Researcher: The target is methylated-DNA-(protein)-cysteine S-methyltransferase from Saccharophagus degradans: MSKDAIYIALAQIPQGKVVSYGELGRRAGLANAGRYVGTTLKQLPPNTQLPWHRVVNSKRELSFPEGSECHVRQRRRLEAEGIVFINGRIDKSNFIN

The starting nanobody, numbered sequentially along its chain: QVQLQESGGGLVQAGGSLTLSCAVSGLTSSNNVMGWFRQAPGKEREFVAAISSSDGSTYYTDSVKGRFTISRDNAKNTVFLQMNSLKPEDTAVYYCAATSSPLYFNVNVELDYRYWGQGTQVTVSS

This is the structural model for those sequences.
């Protein structure tokens, strides 16, 4: 039930915009659920069409270690959507609060 | 260091069959995804097929379903693409691709794959 609500909210995040884990949880009707959102996103199957790459931390940074496959993958996807990183951070104009 | 080497490409008549191989070295993760992409002249590279090591699940683009089969030889660390009922539109350079970290991953998205081979040419004549 809560997992489906996260997926529905995630599907609605538009191209070129990002949201924090906590904010995605709030849009799914869950308070203080940023950790649960992160755990839920790890469970996405490898054929998912859901835009998991549009979820970032509250400082507008990617949560994965720099240089890791996941960090590079997420950065590439966001850059393909026109997002620019400055010192590892996405501009507030691309961030949904 | 992960390296991928394709082989088995060549010229084949329409309706024929061909088997591509991808020899993999240095891929130490037990949870990986390997796939095939292709690029026809003047077109963008497109997904063909993928196989997950974790559960053996296979994925195919619609235009090859029923004609192509992806498989993995655990003993040889080799991935195969069996291509049957070949058509001229299958003519392309075929690339082997892999990731050792398939979390937050879509098999269809070439940007999600970290490791790539050099490609092997497949030409299907009418």

Modeller: Every structure and effect here is derived from computed predictions rather than measurement.

Researcher: With T99A and L111R in the nanobody's CDR3, is predicted binding stronger or weaker?

Modeller: Weaker, with no reliable pose. T99 hydrogen-bonds to the target's E69 and R73, which alanine's side chain cannot do. L111 grazes the target's R76 and A80, where another positive charge may be unwelcome. Either change could be responsible.

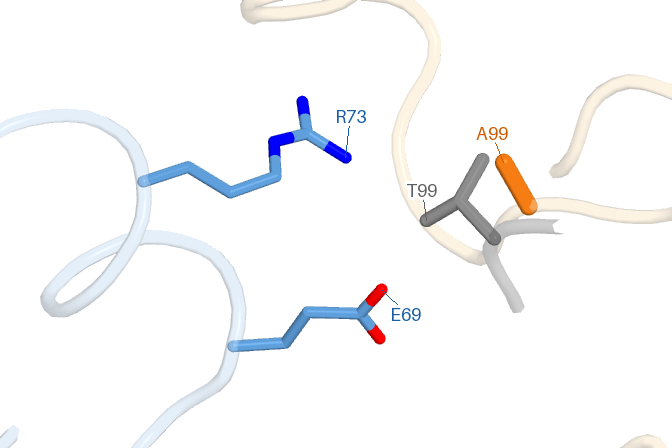
T99A beside E69 and R73, with the old side chain gray, the new one orange and target residues blue. In every panel, a dashed line is a polar contact in that particular model; only those that persist from model to model count as bonds in the text.

Researcher: Back on the starting design, are T99I and L111K enhancing, neutral or detrimental for modelled affinity?

Modeller: Highly detrimental, and the placement is uncertain. Isoleucine keeps threonine's branching but lacks its hydroxyl, while lysine again brings positive charge near the target's R76.

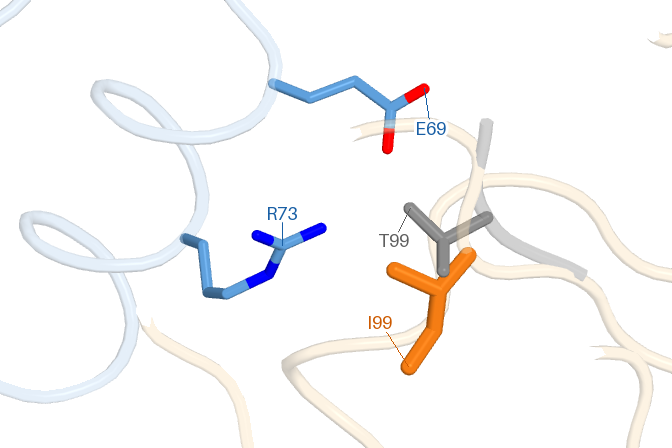
T99I overlaid on the earlier pose, with E69 and R73.

Researcher: Suppose I say F105L impairs recognition of the target. True?

Modeller: True, and severely, in the prediction. F105 in CDR3 rests against the target's R73, and with leucine no convincing complex forms. An aromatic face suits arginine's flat, charged group, so the ring probably matters more than hydrophobicity alone.

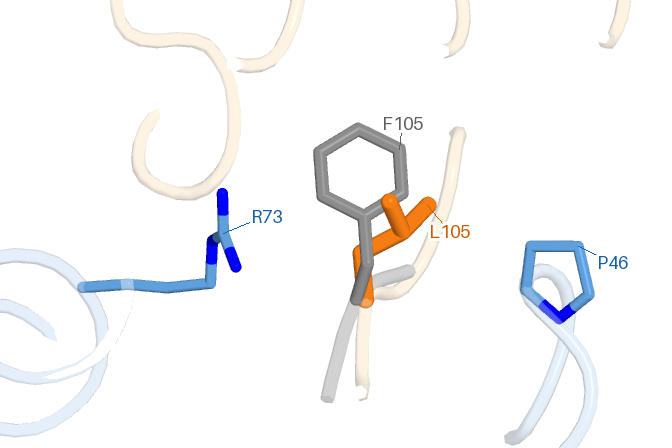
F105L overlaid on the earlier pose, with P46 and R73.

Researcher: Would you keep or drop Y59H with D112E?

Modeller: Drop it; predicted binding suffers badly, leaving no dependable pose. Y59 in CDR2 lies against the target's N47. D112 in CDR3 forms a salt bridge with the target's R77 and holds R73 through packing and a backbone hydrogen bond. Glutamate keeps the charge but may reach too far, though the smaller ring at 59 could also hurt.

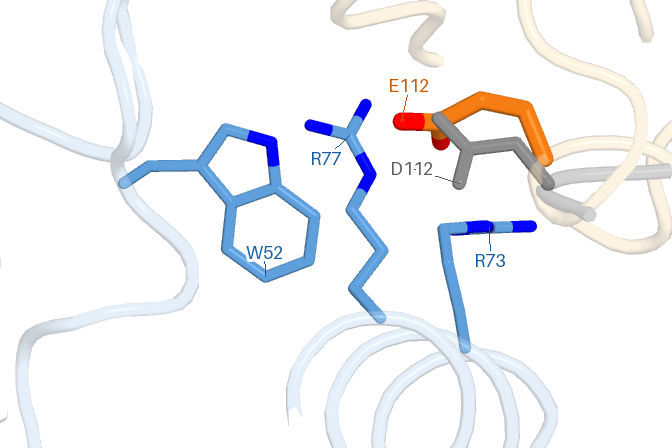
D112E overlaid on the earlier pose, with W52, R73 and R77.

Researcher: Do S100L and D112N make binding stronger or weaker?

Modeller: Much weaker, as modelled, without a settled pose. S100 in CDR3 hydrogen-bonds to the target's E69 through both backbone and side chain. Leucine removes that hydroxyl, and asparagine removes the charge that pairs with the target's R77.

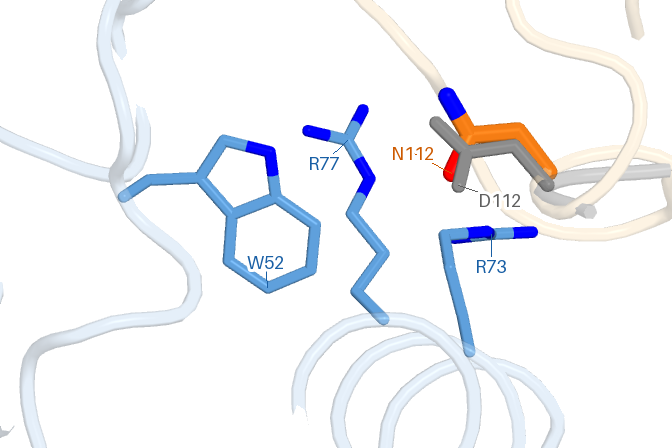
D112N overlaid on the earlier pose, with W52, R73 and R77.

Researcher: How would you classify L111R with Y115F?

Modeller: Strongly detrimental to predicted affinity, with no trustworthy placement. Y115, at the end of CDR3, only brushes the target's E69, and phenylalanine removes its hydroxyl. Repulsion between R111 and the target's R76 is plausible, but these faint original contacts explain little.

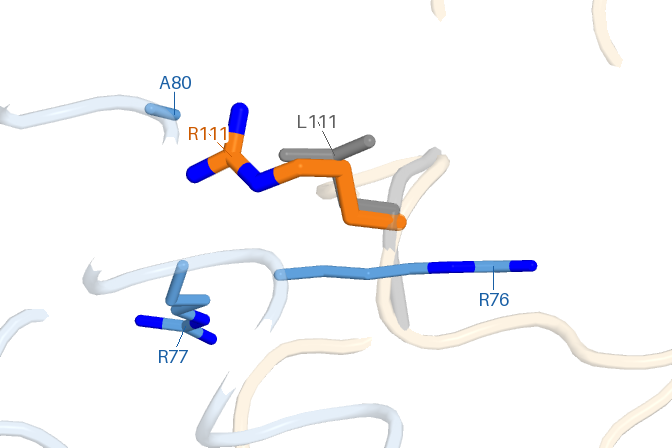
L111R overlaid on the earlier pose, with R76, R77 and A80.

Researcher: Is it true that L103H with F105V impairs recognition?

Modeller: Yes, recognition is predicted to fall sharply, and the pose becomes unreliable. L103 in CDR3 bonds to the target's R73 through its backbone, which histidine could also offer. I suspect the lost ring at 105, given F105L, but histidine may contribute.

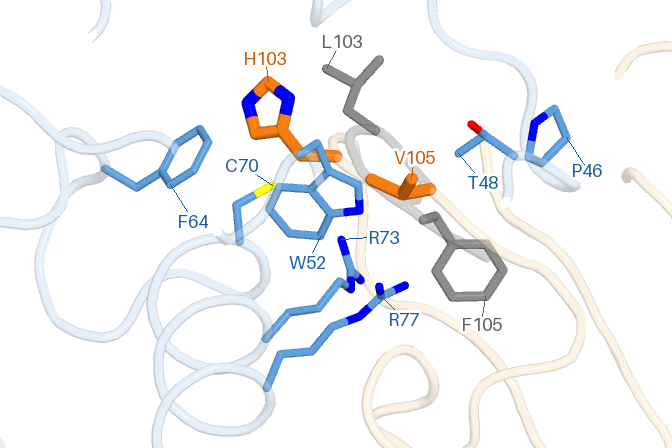
F105V and L103H overlaid on the earlier pose, with target residues including P46, W52 and R73.

Researcher: Keep or drop R114M?

Modeller: Keep it; predicted binding improves, making this the best design so far. R114 in CDR3 packs only against the target's E69, whereas methionine also covers V72 and R73. The nanobody gains hydrogen bonds too: S101's backbone and Y115 to E69, and Y113's backbone to R76. A flexible, neutral chain probably suits this partly hydrophobic, arginine-rich helix better than a positive one.

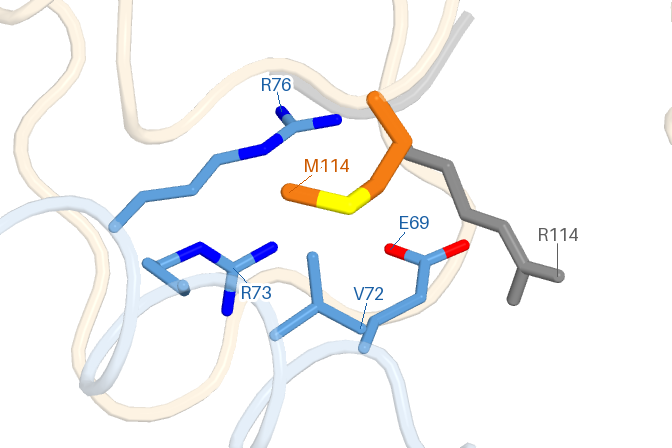
R114M with E69, V72, R73 and R76.

Researcher: On that design, do F105T and V109P give stronger or weaker binding?

Modeller: Far weaker in the prediction, which finds no credible pose. Threonine removes the ring lying on the target's R73. V109 in CDR3 leans on the target's R77, and proline could distort the loop there.

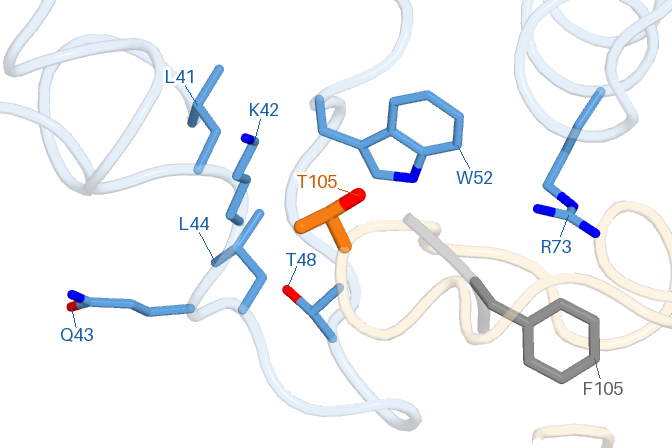
F105T overlaid on the earlier pose, with target residues including K42, W52 and R73.

Researcher: Are T99R and M114W enhancing, neutral or detrimental?

Modeller: Very detrimental to computed affinity, with the placement in doubt. Both original residues touch the target's E69 and R73, so two bulkier replacements may crowd that patch. Arginine also trades a short hydrogen-bonding group for positive charge beside R73.

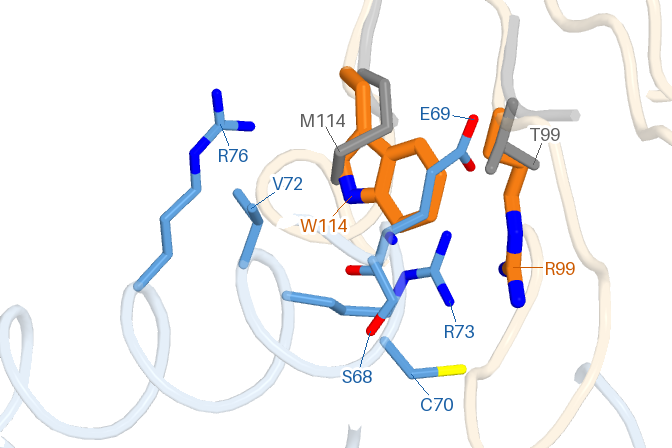
M114W and T99R overlaid on the earlier pose, with target residues including E69, V72 and R73.

Researcher: S57R with S101V would impair recognition: true?

Modeller: Not true; predicted recognition improves greatly, and this becomes the best design so far. Position 57 in CDR2 makes no lasting target contact before or after. V101 in CDR3 retains the packing on the target's E69 and the backbone bond to R73, but loses the backbone bond to E69. Valine might pack better or stiffen the loop, but the contacts don't explain the gain or say which change supplies it.

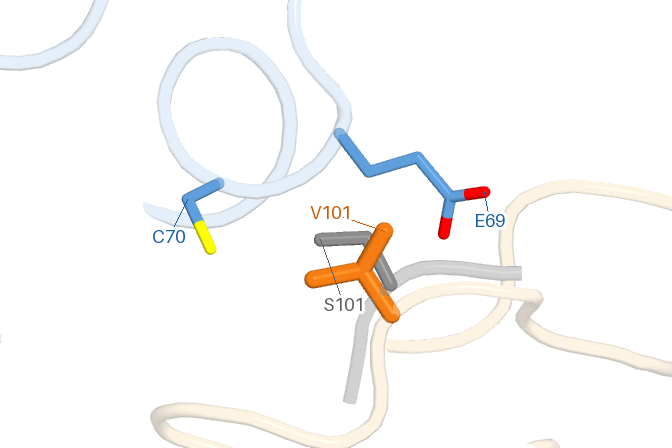
S101V with E69 and C70.

Researcher: Building on that, would you keep or drop N106T with V109S?

Modeller: Drop it; modelled binding suffers. In CDR3, T106 keeps asparagine's hydrogen bond to the target's T48 backbone, gives up packing on N47 and adds a bond to R77. Serine at 109 hardly reaches R77, where valine packed. That loss may outweigh the gains, which include L103 contacting the target's K42 and C70 and V101's backbone bonding to E69.

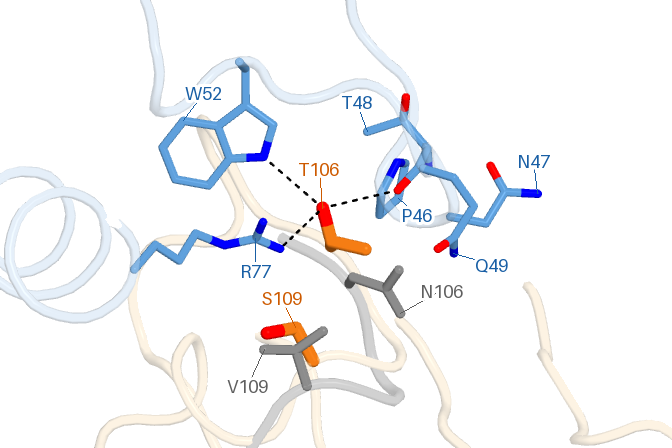
N106T and V109S with target residues including N47, T48 and R77.

Researcher: With L103Q and Y104W, is binding stronger or weaker?

Modeller: Neither; it is predicted to be about equal, so neither change carries forward. Q103 preserves the backbone bond to the target's R73. Y104 in CDR3 nestles among the target's L41, K42, W52 and F64. Tryptophan keeps those contacts and adds C70 and a backbone bond to R73. The pocket seems to accept either ring, without a net gain for this pair.

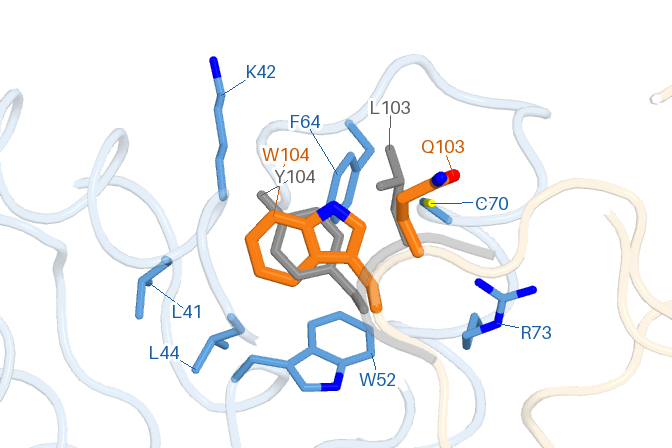
Y104W and L103Q with target residues including L41, K42, W52, F64 and C70.

Researcher: How would you classify L103Q together with N106T?

Modeller: Enhancing for predicted affinity; this is now the best design so far. Q103 keeps its backbone bond to the target's R73, and Y104 gains one. T106 leaves N47 but bridges the target's T48 backbone and R77, this time with V109 intact. That bridge may help, and the result casts suspicion on the earlier V109S, though neither of these changes appears alone.

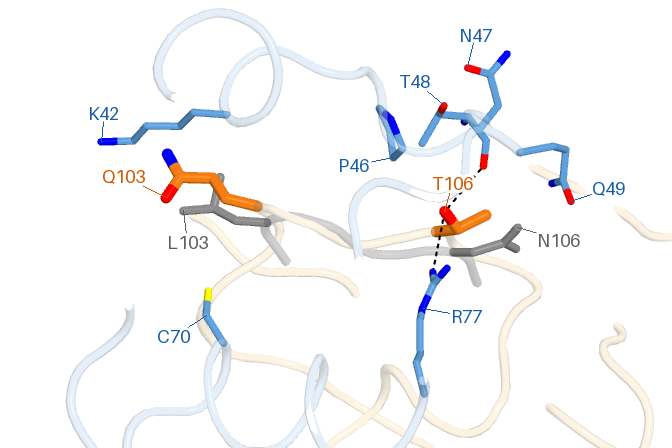
N106T and L103Q with target residues including K42, T48 and R77.

Researcher: Suppose I say adding F105Y and V107I impairs recognition. True?

Modeller: True, according to the prediction. Y105 stays on the target's R73 and also touches P46. I107 in CDR3 retains valine's packing and backbone-to-backbone bond with P46, and V101's backbone regains its bond to E69. The contacts don't account for the decline, though extra bulk around P46 might.

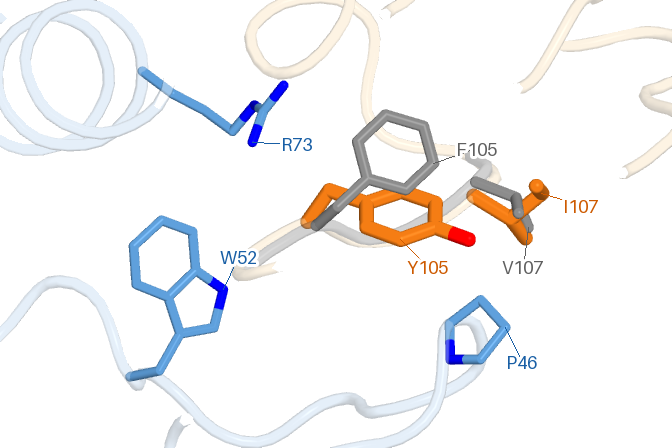
F105Y and V107I with P46, W52 and R73.

Researcher: Keep or drop T106I?

Modeller: Drop it; expected binding falls steeply. Isoleucine packs against the target's N47, T48, Q49 and R77 but loses both of threonine's hydrogen bonds. Y104 also loses its C70 contact and R73 bond, and V109 comes off R77, although V101 bonds to E69 again. This polar spot apparently needs a hydrogen-bonding side chain, and broader packing doesn't compensate.

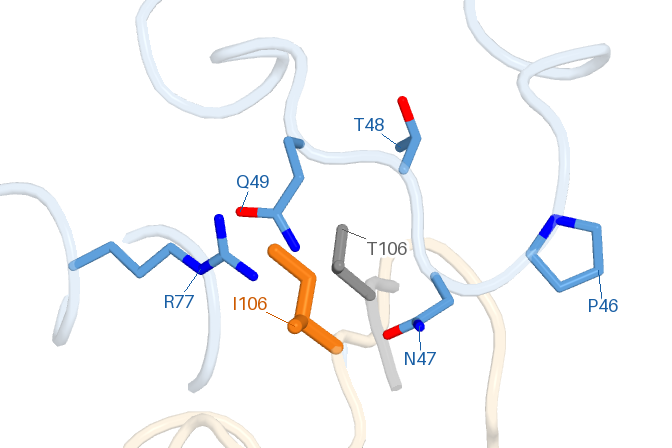
T106I with P46, N47, T48, Q49 and R77.

Researcher: Do S100V and D112S make binding stronger or weaker?

Modeller: Much weaker by prediction, with no well-defined pose. Valine removes the hydroxyl that bonds to the target's E69, and serine cannot form the salt bridge to R77. Either loss could matter.

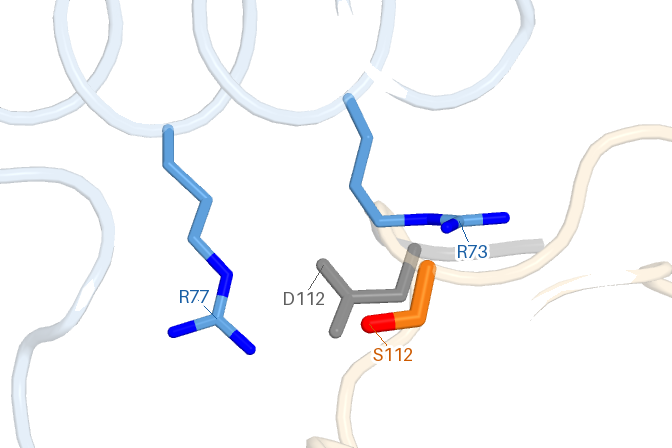
D112S overlaid on the earlier pose, with R73 and R77.

Researcher: Which design is best overall?

Modeller: The one carrying S57R, S101V, L103Q, N106T and R114M. It has a confidently modelled interface and is predicted to bind far better than the start: QVQLQESGGGLVQAGGSLTLSCAVSGLTSSNNVMGWFRQAPGKEREFVAAISSSDGRTYYTDSVKGRFTISRDNAKNTVFLQMNSLKPEDTAVYYCAATSVPQYFTVNVELDYMYWGQGTQVTVSS

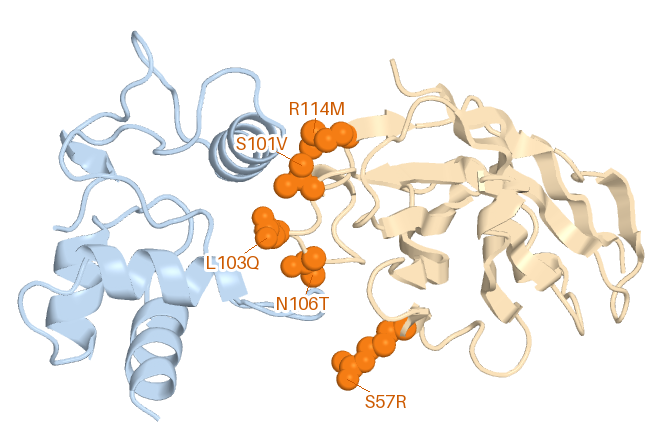
The final complex, with the target pale blue, the nanobody pale orange and changed side chains as orange spheres.

Researcher: What does this target want from a binder?

Modeller: The predictions favor a CDR3 that grips the target's helix at E69, R73 and R77 and reaches the loop from P46 to Q49. On the nanobody, they favor phenylalanine at 105 against R73, tyrosine or tryptophan at 104 in the pocket by W52 and F64, and neutral methionine at 114 over V72. Position 106 wants a small hydrogen-bonding residue, with threonine linking T48 and R77.

Evidence from paired changes is less certain. It favors hydroxyls at 99 and 100 facing E69, aspartate at 112 for R77, and valines at 101, 107 and 109. Position 103 bonds through its backbone and accepts leucine or glutamine.

The predictions argue against losing the ring at 105 or the polarity at 106 and, more tentatively, against positive charge at 111 or added bulk at 99 and 114.